# Designing a minibinder against DnaK suppressor protein

A lone phenylalanine sat among the charged side chains near the end of a helix in our target, DnaK suppressor protein. Our starting binder was a helical protein of 71 residues. Every structure here came from a model, and every effect on binding was predicted from those structures rather than measured.

The target: MNEIYMEIKEELQLMRKELQERLAKEVMHKYDVEFSQELGYEIKEEIKKKLLLHDIKEDLKDVERALFKMEIDMYGICEETGRLISTKQMKTMPTARTIHEFFYEKVNV

The starting binder: DDIEELREEMIELFKEFLKKIRKNPEDEEEQPKEIRLMFKFAGGFLDYIRRVEDEDDEDEDEDEDEWLRIQ

Structure prediction before any mutation:
């Protein structure tokens, strides 16, 4: 396995741990709705919580997929073209799945 | 557990499939389709694993991912 990917793997493992801890904390947070005196505040809080949970789950999904690709020796391979994504690009966005991720998120100015 | 066994079996299947692809580079145009299919299957497998590990994942998830898959 490429040694440069080992450094990225350690970072991904740390990210996974942090995301798992955040997810568990947000699930426990459902008891803290004590400000239910105002209906609009209650609804806002629920929407905000749902959006946060969605973001955490999406990030965890991305990290888990990247780690799985490392398990099967496919890390750094574009899922659409089968071509290798450069190590520089993978360092910039360790969870990238395709070369298009760099066009979509990074607008070359 | 059963999930760990399934994961290990799937890892071996993916490694075996990758070996076939790299051993036969004669079809460079067919190779991207096979790789794309493999990653689609891996994505579905990882979604399945996550659902089982979450136990009570009641989010039906975004419908948009589903209709992209149905095509």

Each mutant was made from the best design so far, and its changes were carried forward only where I say so.

## The binder's second helix

We began with asparagine in place of Glu66, in a binder that could not be placed reliably on the target and so had no contacts to report. Predicted binding was unaffected, and the placement stayed uncertain.

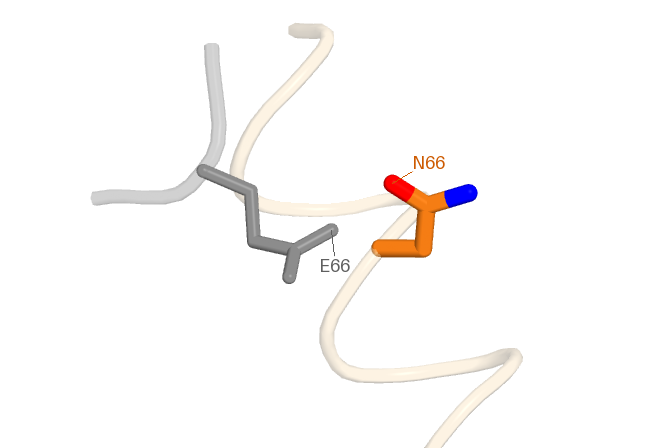
Asparagine (orange) in place of Glu66 (gray), with the old binder overlaid on the new pose and no target residue (otherwise blue) near enough to draw. In every panel, a dashed line is a polar contact in that particular model; the description keeps to bonds found in a majority of the models.

Leucine in place of Asp65, also without a known partner, left modelled binding essentially unchanged. The binder still had no settled position.

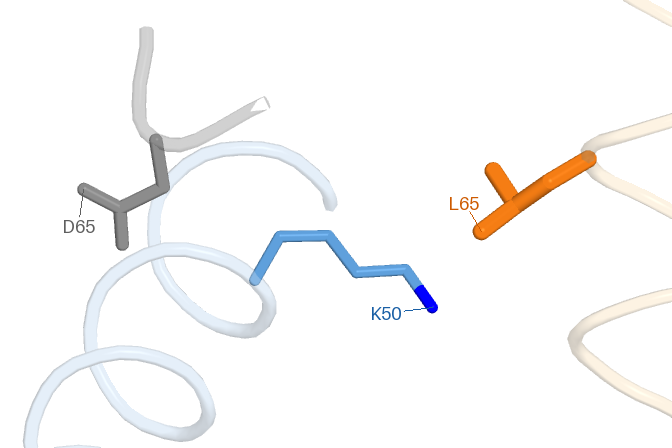
Leucine in place of Asp65, overlaid beside target Lys50.

Next came tryptophan in place of Leu46, whose contacts were equally unknown. Predicted affinity stood below that of the starting design. With neither structure dependable, I can't say why.

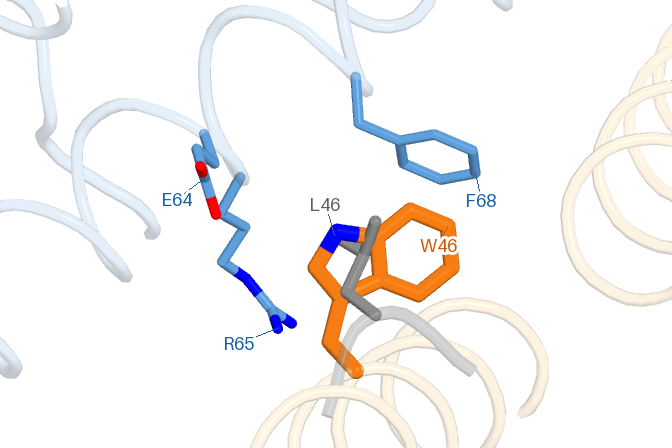
Tryptophan in place of Leu46, with target Glu64, Arg65 and Phe68.

Glutamate in place of Asp57, another residue with no established contacts, had a neutral effect on computed binding. The longer acid left the docking unresolved.

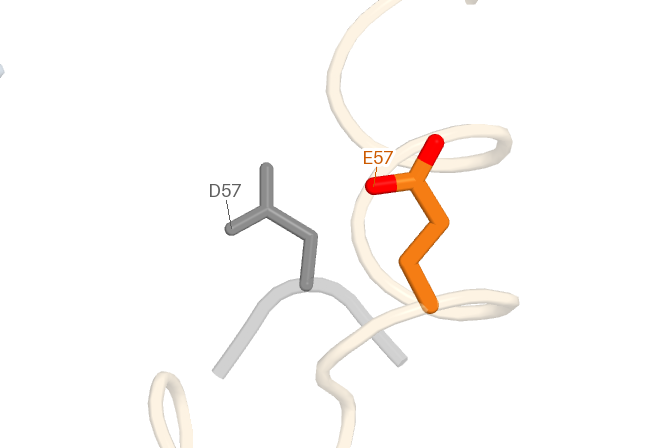
Glutamate in place of Asp57, with no target residue nearby.

Then two changes came together in the same unplaced binder: arginine in place of Glu53, and leucine in place of Asp65 again. Predicted binding improved, and both were kept. The binder now had a credible position, with Arg53 forming a salt bridge to target Glu64 and Leu65 resting against target Lys50. Since the leucine had done little alone, the charge reversal probably mattered, turning repulsion into attraction, though it may have needed the leucine's help.

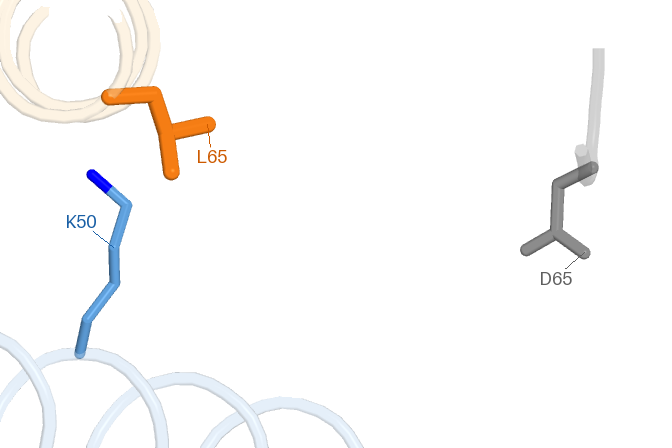
Leucine in place of Asp65, one of the paired changes, beside target Lys50.

Glycine in place of Glu60, which had no lasting contact with the target, left expected binding unchanged. The glycine made none either, so this position seemed to lie outside the interface.

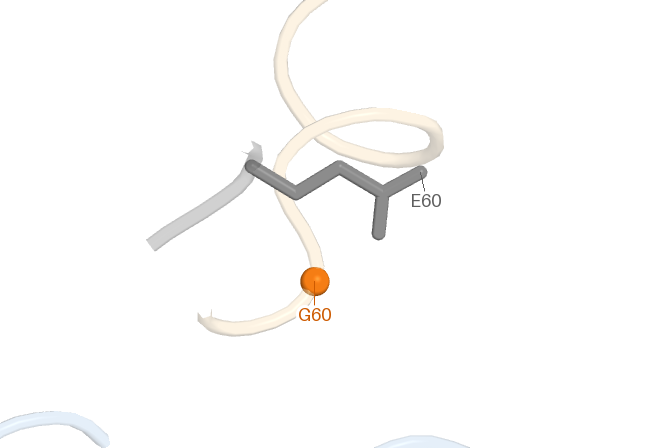
Glycine in place of Glu60, with no target residue in range.

## Where the target's helix meets its loop

Now consider arginine in place of Phe39. That residue lay against target Lys69, Met74 and Glu79, and its backbone hydrogen-bonded to target Arg65. Predicted affinity fell far below that of the best design so far. The binder no longer docked convincingly, suggesting that a flexible, charged chain could not replace the ring's broad nonpolar surface.

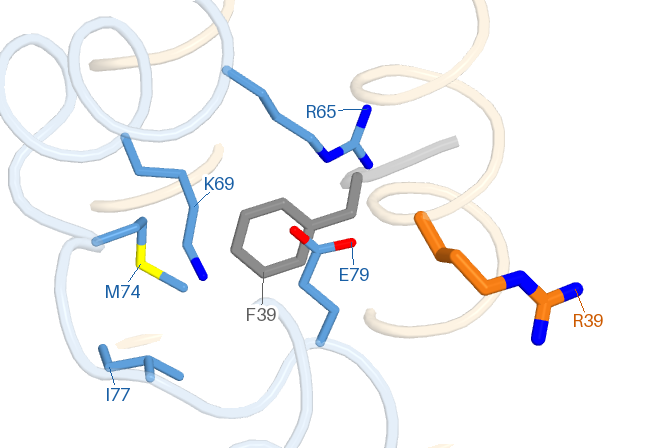
Arginine in place of Phe39, laid onto the earlier pose with target Arg65, Lys69, Met74, Ile77 and Glu79.

On the binder's first helix came arginine in place of Leu18, which touched target Met74. The effect on modelled binding was positive, and the change stayed. Arg18 kept that contact and reached target Asp73, making a salt bridge to its side chain and a hydrogen bond to its backbone. Arginine's long stem presumably did the leucine's job while its tip added polar bonds.

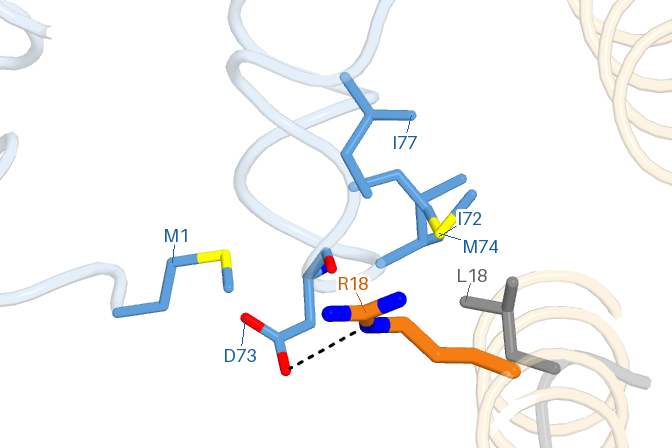
Arginine in place of Leu18, with target Ile72, Asp73, Met74 and Ile77.

The next mutant had methionine in place of Ala42, which only grazed target Phe68, the phenylalanine we opened with. Predicted binding improved, and methionine was carried forward. It nestled against target Arg65, Phe68 and Lys69, apparently filling space that alanine had left empty. Elsewhere, binder Arg7 met target Phe68, while binder Arg18 and Phe39 both reached target Ile77.

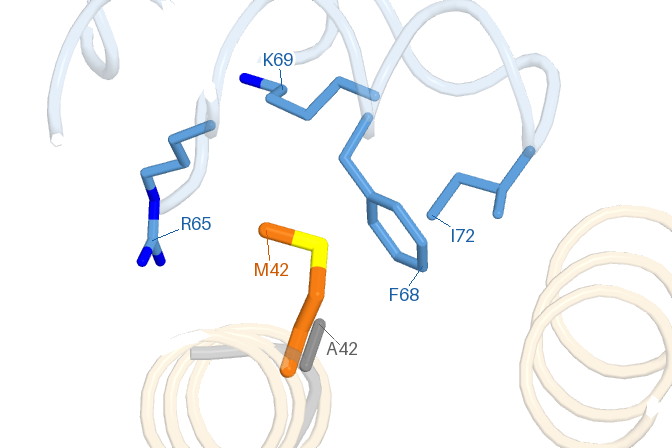
Methionine in place of Ala42, with target Arg65, Phe68, Lys69 and Ile72.

Glutamate in place of Ile35, which sat against Gly82 in the target's loop, weakened computed binding. The binder shifted: Glu35 lay against target Met74, and binder Gln31 took up contacts with the loop. Binder Arg18 lost target Ile77, and binder Glu28 lost a salt bridge to target Arg83. An acid was probably unwelcome beside a loop already carrying Glu79 and Glu80.

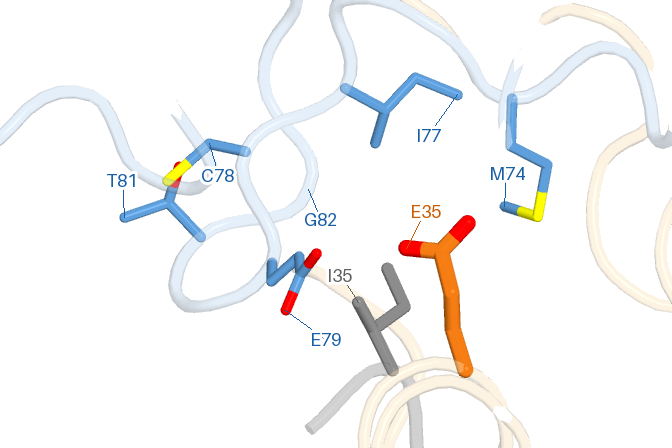
Glutamate in place of Ile35, with target loop residues including Met74, Glu79 and Gly82.

## Along the second helix to its tail

Farther along came arginine in place of Glu62, which just brushed target Lys30. Predicted affinity stood above that of the best design so far, so this mutant took over. Yet Arg62 found no steady partner, and the bridge from binder Glu28 to target Arg83 disappeared. The contacts did not explain this gain.

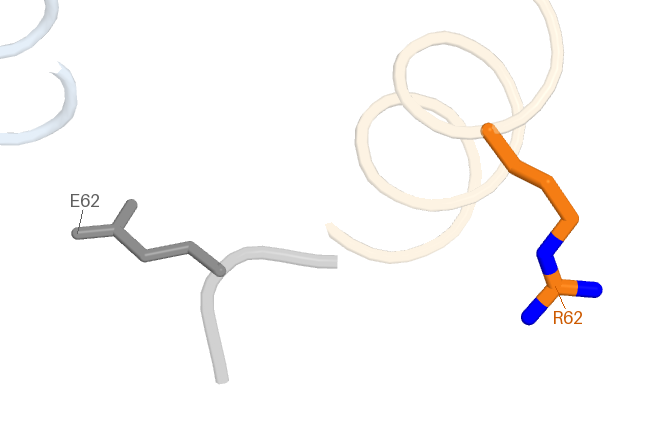
Arginine in place of Glu62, with no target residue close enough to show.

One mutant combined leucine in place of Met38, which leaned on target Met74, with leucine in place of Asp57, which had no regular partner. The effect on expected binding was negative. Leu38 merely skimmed target Ile72 and Leu57 remained free. Binder Phe45 gained target Phe68, but binder Arg18 lost target Ile77. Poorer packing at position 38 seemed the likelier cause, although neither change was tested alone.

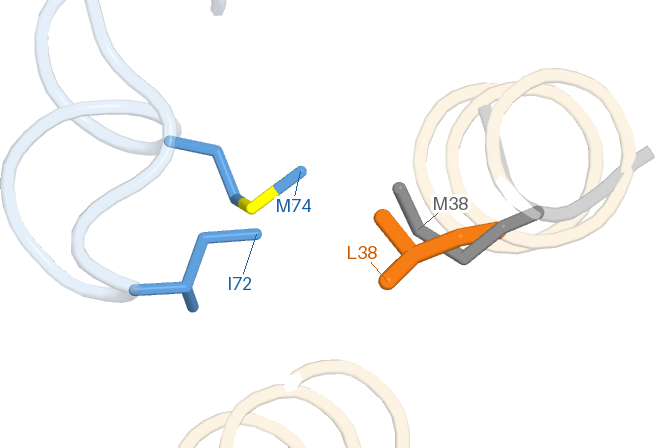
Leucine in place of Met38, with target Ile72 and Met74.

Another paired tyrosine in place of Arg50 with phenylalanine in place of the binder's Leu68. Arg50 formed a salt bridge with target Glu64 while lying against the like-charged target Lys61; Leu68 had no stable contact. Modelled binding suffered badly. Tyr50 kept the lysine contact but lost the bridge, and the new phenylalanine found no partner. The binder shifted, pairing its Asp54 with target Lys57 and drawing its Arg18 off target Ile77. The lost bridge may have outweighed any relief from repulsion.

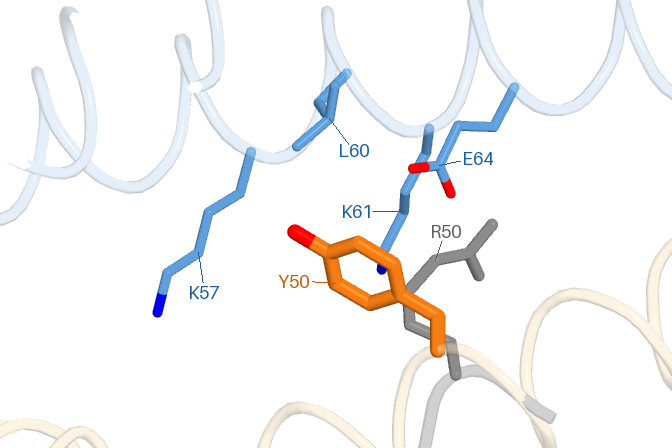
Tyrosine in place of Arg50, with target Lys57, Leu60, Lys61 and Glu64.

Asparagine in place of Glu66 then returned, at a position with no consistent hold on the target. It left predicted binding unchanged. Asn66 stayed unengaged too, and although this model showed the salt bridge from binder Arg18 to target Asp73 again, no clear benefit followed.

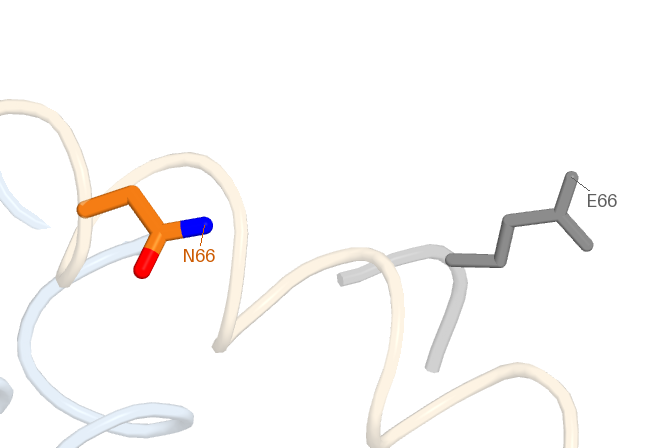
Asparagine in place of Glu66, with no target residue in view.

Phenylalanine in place of the binder's unengaged Leu68 was next tried alone. Computed affinity stood level with that of the best design so far, and the ring made no steady contact. That pointed to the replacement of Arg50 as the source of the earlier pair's large loss.

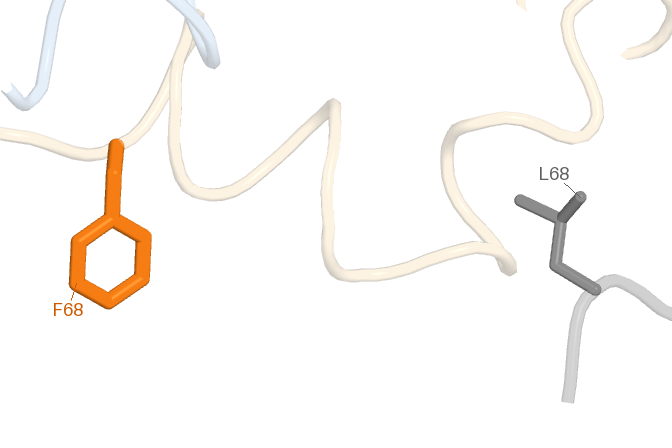
Phenylalanine in place of binder Leu68, with no target residue nearby.

## Around the target's Phe68 and Met74

Back on the first helix, we had leucine in place of Phe14, which pressed against target Phe68 and Ile72. The effect on predicted binding was negative. Leucine touched the same residues, but the binder moved: its Ile11 met target Glu71, and its Arg18 and Phe39 both lost target Ile77. The larger ring probably seated the binder so that those residues could reach the loop.

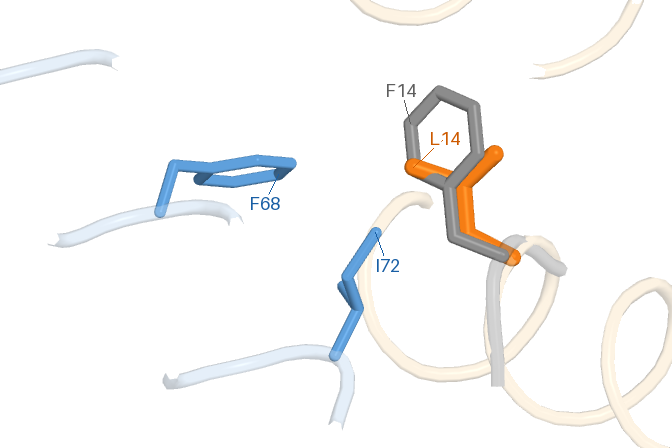
Leucine in place of Phe14, with target Phe68 and Ile72.

Then came phenylalanine in place of Met38, together with asparagine in place of Phe39. Both old residues touched target Met74, and Phe39 also covered target Lys69, Ile77 and Glu79. Modelled binding suffered severely. Phe38 lay against target Ile72 and Met74, but Asn39 retained only target Glu79 and the backbone bond to target Arg65. Losing the ring at 39 would fit the earlier arginine result, though the two changes were not separated.

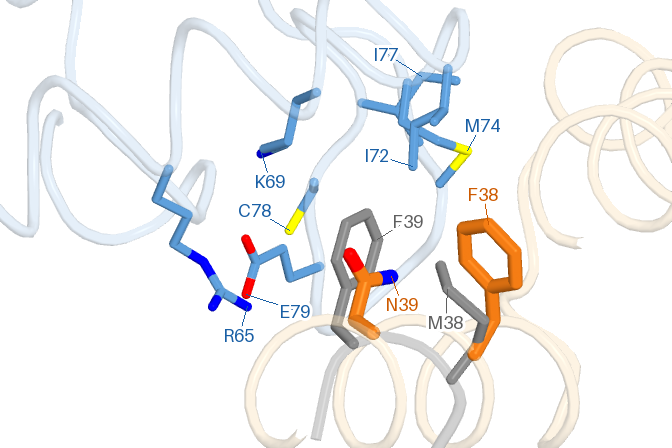
Phenylalanine in place of Met38 and asparagine in place of Phe39, with target residues including Lys69, Ile72, Met74 and Glu79.

Serine in place of Gly43, which lightly touched target Arg65, left expected binding unchanged. Serine hydrogen-bonded to that arginine while the backbone of binder Phe39 let go of it, so one bond seemingly just replaced another.

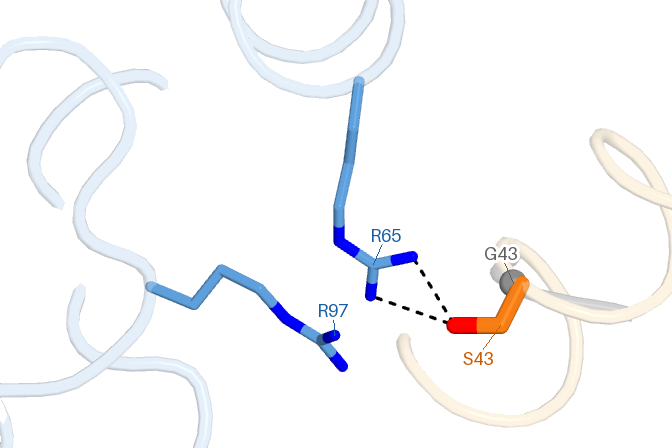
Serine in place of Gly43, with target Arg65 and Arg97.

Leucine in place of Phe14, the ring against target Phe68 and Ile72, was also combined with phenylalanine in place of the binder's free Leu68. Predicted affinity stood below that of the best design so far. Leu14 kept both neighbors and binder position 68 stayed idle, but binder Arg18 and Phe39 again lost target Ile77. Given the two single mutants, the change at 14 was the likely cause.

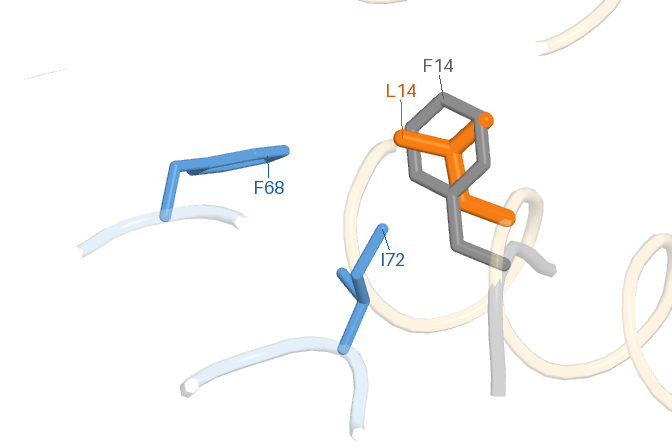
Leucine in place of Phe14 in the double mutant, with target Phe68 and Ile72.

## The whole interface

The best design overall carried Arg18, Met42, Arg53, Arg62 and Leu65. Its predicted binding was far better than the starting binder's, and its interface was modelled with confidence.

Its sequence: DDIEELREEMIELFKEFRKKIRKNPEDEEEQPKEIRLMFKFMGGFLDYIRRVRDEDDEDEDRDELEWLRIQ

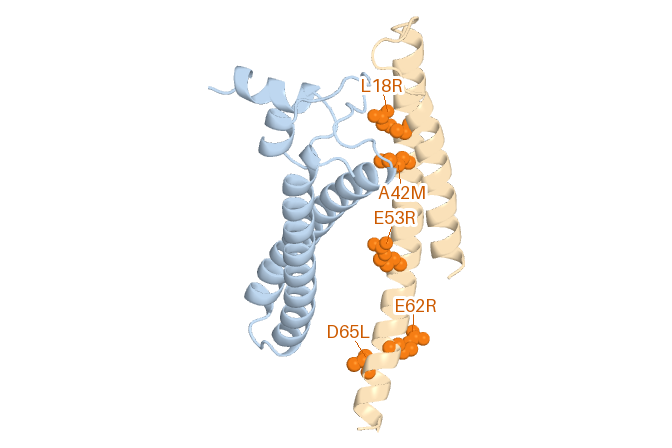
The whole complex, with the target pale blue, the binder pale orange and the changed side chains as orange spheres.

So what did this target want? The predictions favored a nonpolar core over target Phe68, Ile72, Met74 and Ile77, supplied by aromatic rings at binder positions 14 and 39 and methionine at 42, with Met38 and Leu46 probably helping. Around that core they favored arginines facing acids: binder position 18 at target Asp73, and positions 50 and 53 at target Glu64.

They argued against giving up either ring or Arg50, against tryptophan at 46, and against an acid in place of the nonpolar Ile35 beside the target's loop. Apart from the unexplained gain at 62, they offered little reward for single changes in the binder's tail.